# Designing a minibinder against glycine cleavage system protein H

The surface that this binder covers on glycine cleavage system protein H from Bacteroidota combines strands, loops and short helical segments. Exposed hydrophobic side chains lie alongside acidic ones, and an 88-residue minibinder lays two helices across them. All structures and effects on binding described here are computed estimates, untested by experiment.

Target sequence: MIYYTTSHEWIHFQTIEATIGITSFRLAGVKQIKGIEFVRVYGFKKRREVLANIQFDNSRFQVRMPVDGNIISINDVDLLVSQNLLLTRPESEGWLVKILVSQPCPRTGLIPLEEYNSIIPLDQKGFPR

Starting binder sequence: MSEEERKIRLLKRKVERLERLVEETEDEEEKFFIARDAIRNSYKFVADPSYREKFERLMEELNSGEDVSPEEIIEKLRKIVEEILEAQ

The binder's first helix runs past the target's Val81, Val77, Asp76 and Tyr42. Its second helix meets the target's Tyr42, Gly43, Ile72, Ser73, Leu100, Val77 and Asp78. Mutations always refer to the binder, and each variant is compared with its parent, the best design up to that point.

## 1. L18F/R36M/F45Y

Predicted affinity is much lower with L18F/R36M/F45Y. In the parent, binder Leu18 rests against target Tyr42, Phe45 lies on target Val77 and Asp78, and Arg36 only grazes target Glu17 and Ile72. The variant yields no reliable complex. Extra bulk or a lost charge could be responsible, but the three effects cannot be separated.

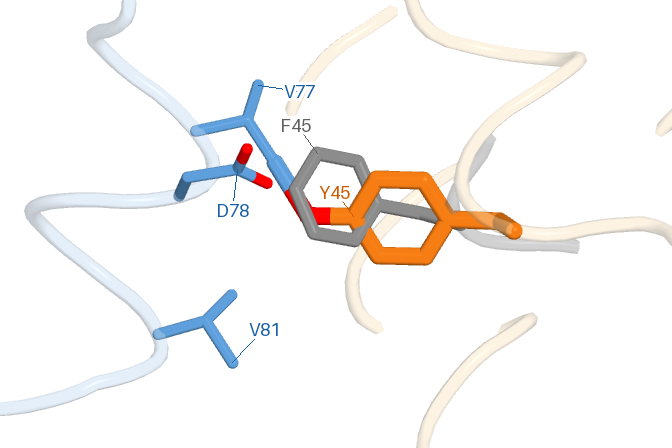
F45Y is shown near target Val77, Asp78 and Val81, with the old side chain gray, the new one orange and target residues blue. The close-ups each come from a single predicted structure, whose polar contacts are dashed; the text goes by what most predictions agree on, which may be fewer bonds.

## 2. K14D/D37S/K44N

K14D/D37S/K44N also gives far lower predicted affinity. The parent's Lys14 and Lys44 form salt bridges with target Asp76 and Asp78, respectively, while its Asp37 hydrogen-bonds to target Tyr42 and Ser73. The variant cannot be placed with confidence. It removes both lysine charges and puts an acid where the binder faces Asp76, so a charge mismatch plausibly contributes.

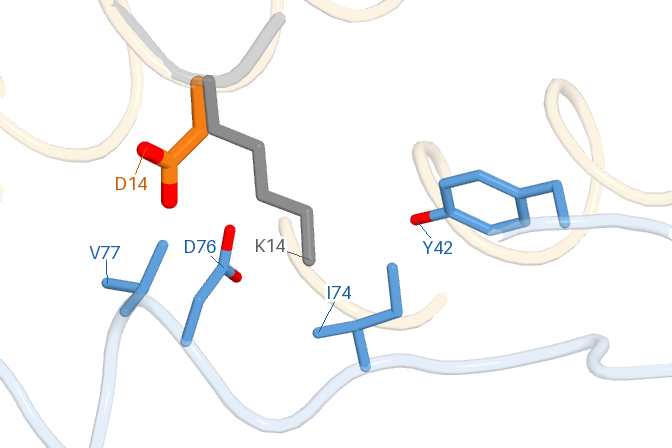
K14D, overlaid on the earlier design's pose, is shown with target Tyr42, Ile74, Asp76 and Val77.

## 3. F33L

With F33L, predicted affinity is lower. The binder's Phe33, on the second helix, covers target Ile72 and Leu100. Leucine keeps Ile72 and touches Tyr42, but loses Leu100. Hydrogen bonds from binder Arg6 and Lys14 to the target backbone at Leu80 and Ile74 also disappear. The smaller side chain seems unable to span the same hydrophobic patch.

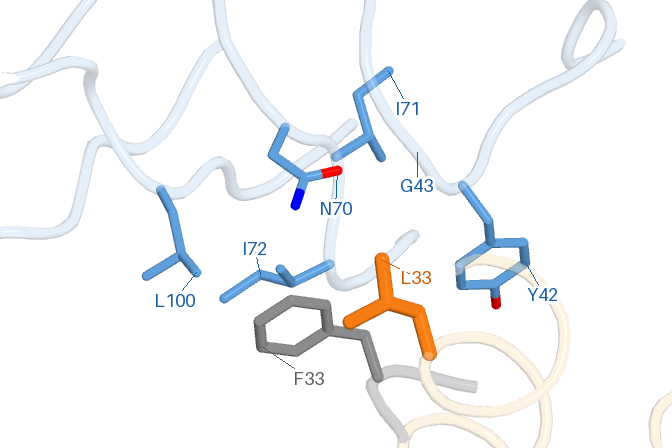
F33L is shown with target residues including Tyr42, Ile72 and Leu100.

## 4. E30M

E30M makes predicted affinity much higher. Binder Glu30, on the second helix, lies against target Tyr42 and Gly43, and methionine extends that contact to Asn70 and Ile72. A flexible, nonpolar side chain probably suits this spot because it covers the surface without burying a charge. Elsewhere, binder Lys44 gains packing against target Asp78, and binder Leu10 leaves target Val81. This variant becomes the parent.

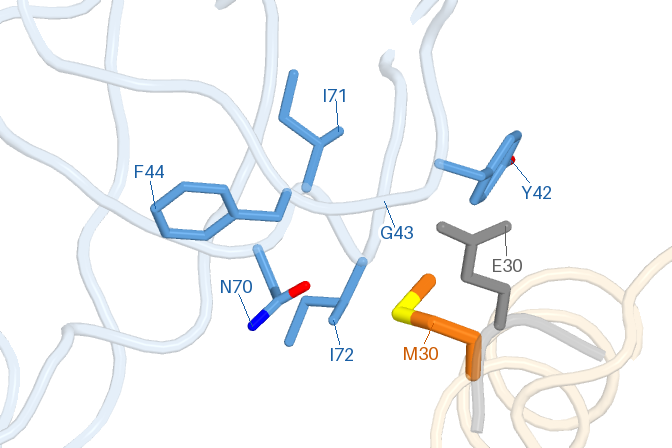
E30M is shown with target residues including Tyr42, Gly43, Asn70 and Ile72.

## 5. F33Y

Predicted affinity is higher with F33Y. Tyrosine lies on target Ile72 and Leu100 just as phenylalanine does, preserving the aromatic cover while adding a hydroxyl. No new hydrogen bond appears, so the contacts leave the gain unexplained. Tyr33 is carried forward with Met30.

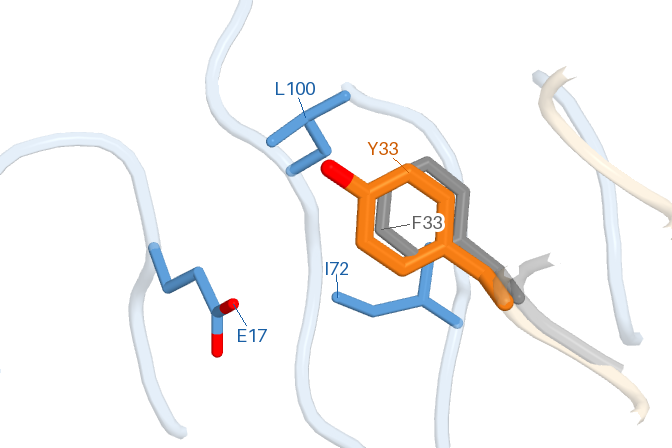
F33Y is shown with target Glu17, Ile72 and Leu100.

## 6. Y33L

Y33L leaves predicted affinity far lower than the parent's. Leucine retains target Ile72 but again misses Leu100. Seeing the same loss in two backgrounds suggests that hydrophobicity alone is insufficient here, and that the reach and flat face of a ring matter.

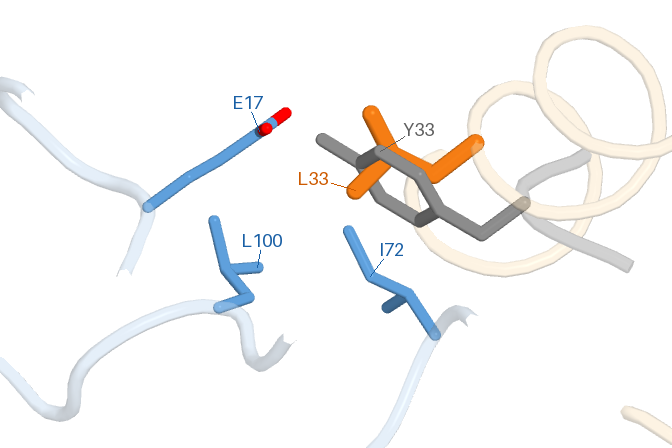
Y33L is shown with target Glu17, Ile72 and Leu100.

## 7. R36F

For R36F, predicted affinity is much lower. In the current parent, Arg36 on the binder's second helix forms a salt bridge with target Glu17. Phenylalanine cannot pair with that carboxylate and finds no lasting contact of its own. The position appears to need a long, positively charged side chain.

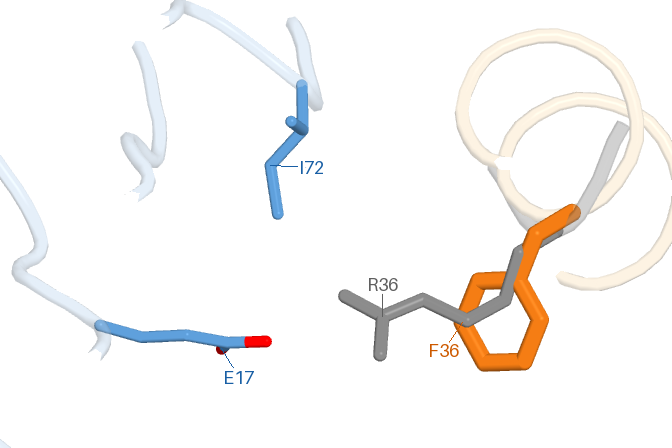
R36F is shown with target Glu17 and Ile72.

## 8. K7W/K14L/Y33I

The combination K7W/K14L/Y33I has far lower predicted affinity. The parent's Lys7 touches target Val81, and its Tyr33 spans target Ile72 and Leu100. Its Lys14 packs along target Asp76 and Val77, pairs with Asp76 and hydrogen-bonds to the Ile74 backbone. Leucine can supply neither polar interaction, and isoleucine lacks a ring. No dependable binding pose emerges, and the individual contributions remain unknown.

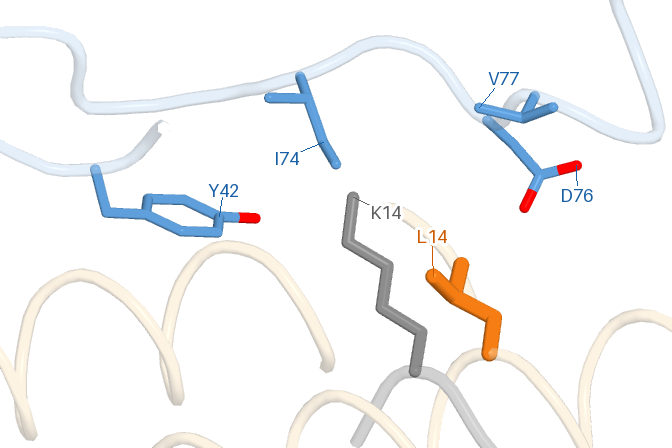
K14L is shown with target Tyr42, Ile74, Asp76 and Val77.

## 9. F45K

F45K results in lower predicted affinity. Phe45, on the binder's second helix, rests on target Val77 and Asp78. Lysine keeps the Val77 contact and exchanges packing on Asp78 for a salt bridge. Binder Lys44 already pairs with that aspartate, so another charge may add too little to repay the loss of the ring.

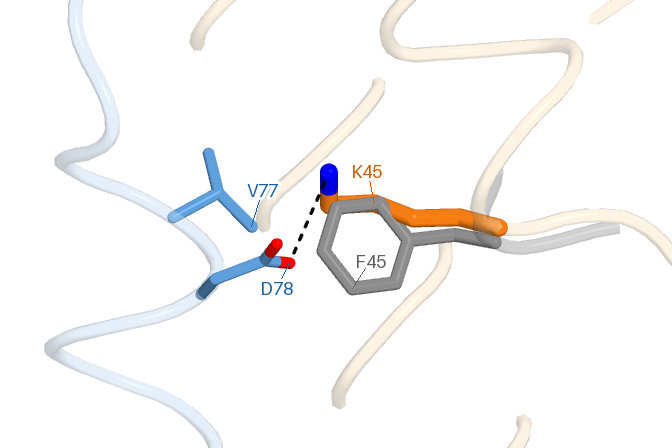
F45K is shown with target Val77 and Asp78.

## 10. K14Y/M30P/D37T

Predicted affinity is far lower for K14Y/M30P/D37T. These mutations remove the charge facing target Asp76, the methionine covering target Tyr42 and Ile72, and the carboxylate bonded to target Tyr42 and Ser73. Proline may also distort the second helix, since it lacks a backbone amide hydrogen. With the binding pose unresolved, no single cause can be assigned.

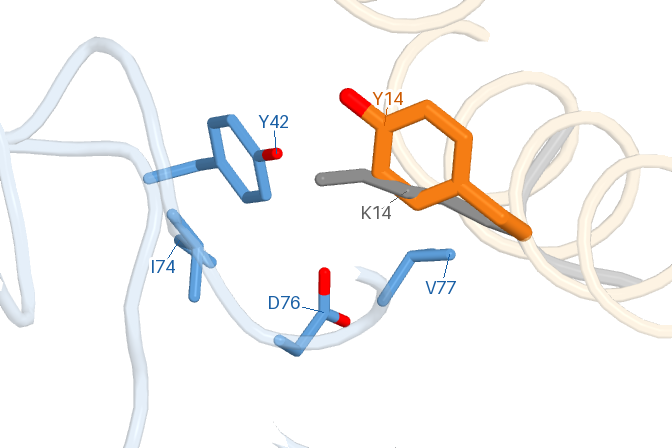
K14Y, overlaid on the earlier design's pose, is shown with target Tyr42, Ile74, Asp76 and Val77.

## 11. M30W/Y33V/D37W

M30W/Y33V/D37W likewise has much lower predicted affinity. All three positions lie on the face of the second helix that covers target Tyr42, Ile72, Ser73 and Leu100. Two tryptophans may crowd that face, while valine shortens the side chain between them. The model gives no trustworthy complex in which to check these explanations.

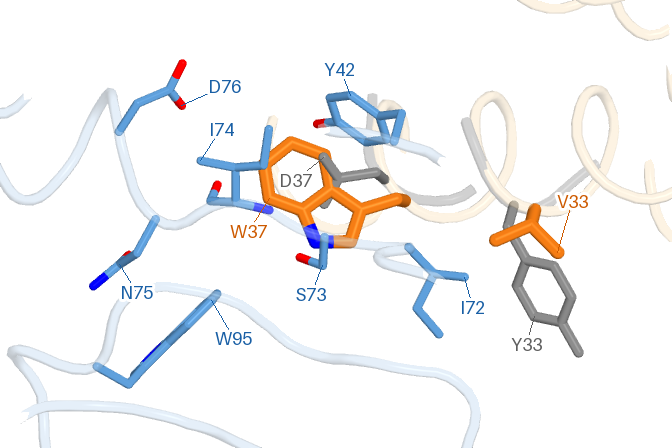
D37W and Y33V, overlaid on the earlier design's pose, are shown with target residues including Tyr42, Ile72 and Ser73.

## 12. M30F

Predicted affinity is about the same with M30F. Like methionine, phenylalanine contacts target Tyr42, Gly43, Asn70 and Ile72. Binder Arg17, Glu29 and Ile34 gain packing on target Tyr42, Leu100 and Ile72, respectively. However, binder Asp37 loses its hold on target Tyr42, and binder Lys14 no longer packs against target Asp76. These shifts may offset one another, and the parent keeps Met30.

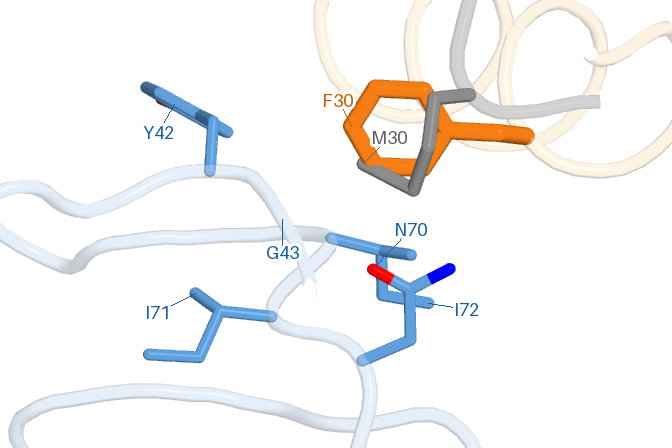
M30F is shown with target residues including Tyr42, Gly43, Asn70 and Ile72.

## 13. D37S

On its own, D37S gives much lower predicted affinity. The binder's Asp37 both packs against and hydrogen-bonds to target Tyr42 and Ser73. Serine is polar but shorter and uncharged, and the variant has no convincing pose. The carboxylate probably helps position the second helix. This mutation alone could account for the outcome of variant 2, though the other two may also contribute there.

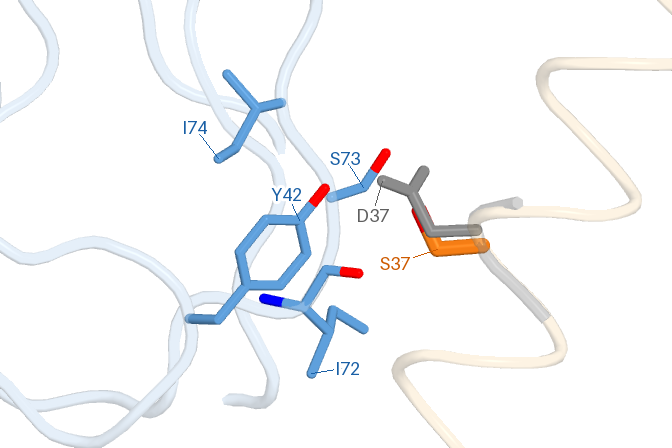
D37S, overlaid on the earlier design's pose, is shown with target Tyr42, Ile72, Ser73 and Ile74.

## 14. E29A/Y33S/K44G

With E29A/Y33S/K44G, predicted affinity is far lower. The parent's Glu29 only brushes target Leu100, but its Tyr33 covers target Ile72 and Leu100, and its Lys44 pairs with target Asp78. All three side chains shrink, and glycine may also loosen the helix. The variant's placement is uncertain, so the loss cannot be apportioned.

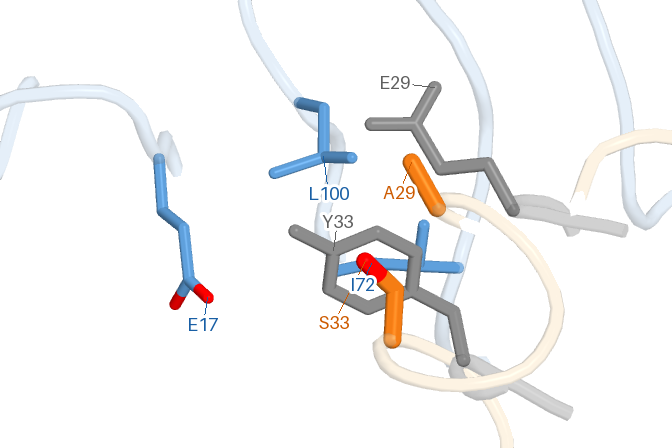
Y33S and E29A are shown with target Glu17, Ile72 and Leu100.

## 15. R6M

R6M makes predicted affinity much lower. Arg6, early in the binder's first helix, hydrogen-bonds to the backbone of target Leu80, whereas methionine makes no persistent contact. Binder Met30 and Ile34 also lose packing on target Tyr42, and binder Asp37 loses its hydrogen bond to it. Binder Glu29, Tyr33 and Ile34 gain contacts with target Leu100, Ile16 and Ile72, evidently without compensating. The arginine may help set the orientation of the whole binder.

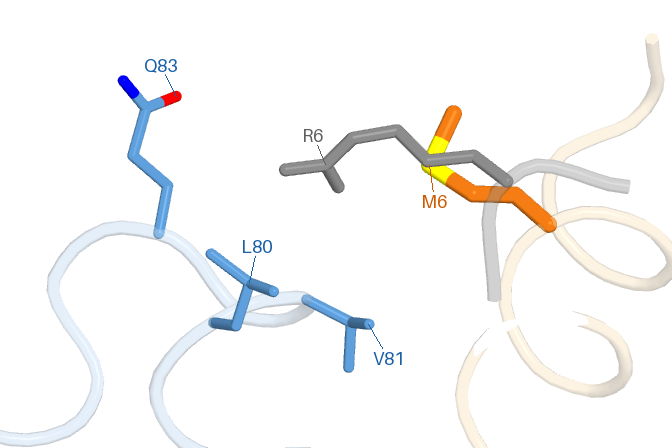
R6M is shown with target Leu80, Val81 and Gln83.

## 16. K7Q/V22A/E29M

K7Q/V22A/E29M has higher predicted affinity. Binder Gln7 preserves the lysine's contact with target Val81, and neither valine nor alanine at position 22 steadily touches the target. On the second helix, Met29 settles against target Leu100, which glutamate only skims. This nonpolar contact is a plausible source of the gain, but no variant isolates it. All three mutations enter the parent.

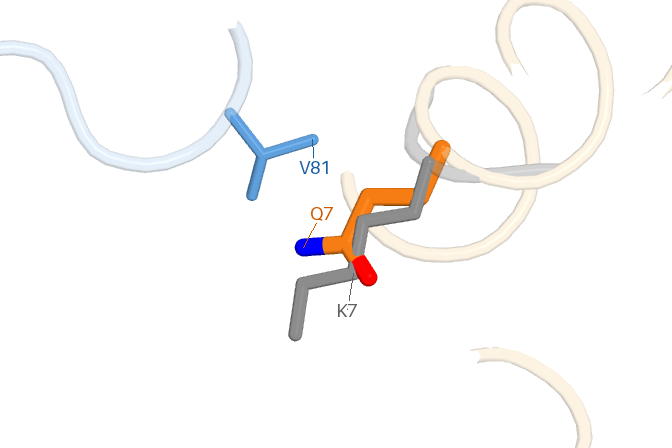
K7Q is shown with target Val81.

## 17. Q7V/Y33V/R36Y

Predicted affinity is much lower for Q7V/Y33V/R36Y. Binder Val7 still touches target Val81. Val33 contacts target Tyr42 and Ile72 but misses Leu100, and Tyr36 gives up the salt bridge to target Glu17 without finding another partner. Binder Met30 and Lys44 lose packing on target Ile72 and Asp78, although binder Arg6 regains a hydrogen bond to the target's Leu80 backbone, absent in this parent. The changes at positions 33 and 36 echo earlier single mutations, but their shares are unknown.

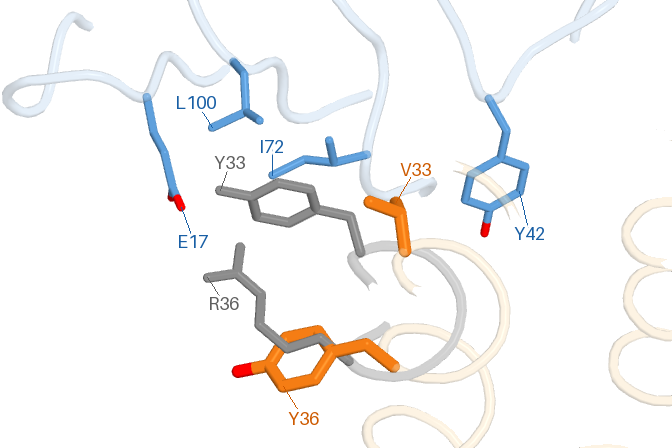
Y33V and R36Y are shown with target Glu17, Tyr42, Ile72 and Leu100.

## What the target asks of a binder

Variant 16 is the best design overall. It carries K7Q/V22A/E29M/E30M/F33Y, its interface is modeled with confidence, and its predicted affinity is much higher than that of the starting design.

Final binder sequence: MSEEERQIRLLKRKVERLERLAEETEDEMMKFYIARDAIRNSYKFVADPSYREKFERLMEELNSGEDVSPEEIIEKLRKIVEEILEAQ

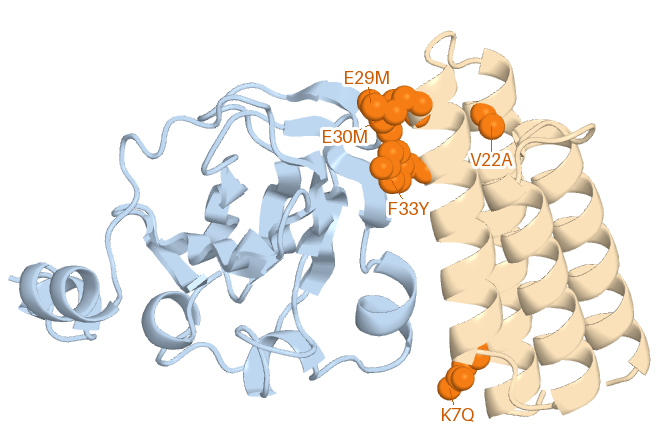
The final complex shows the target in pale blue, the binder in pale orange and the side chains that differ from the start as orange spheres.

The predictions favor broad hydrophobic cover over the target's Tyr42, Ile72 and Leu100. Methionine or phenylalanine serves at binder position 30, and position 33 prefers an aromatic ring, with tyrosine ahead of phenylalanine. Binder Leu18 and Leu21 add cover on Tyr42, while Met29 reaches Leu100, although its benefit is seen only in combination. At position 45, phenylalanine is favored over lysine against target Val77 and Asp78.

Around this packing, the models favor specific polar partners: binder Asp37 for target Tyr42 and Ser73, and binder Arg36 for target Glu17. Arg6 is also worth keeping, even though its backbone hydrogen bond is not present in every model, including the final one. Binder Lys14 and Arg17 pair with target Asp76, and binder Lys44 with target Asp78, though none is tested alone. The predictions argue against smaller aliphatic side chains at position 33, shortening Asp37 to serine, and replacing Arg6 or Arg36 with nonpolar residues.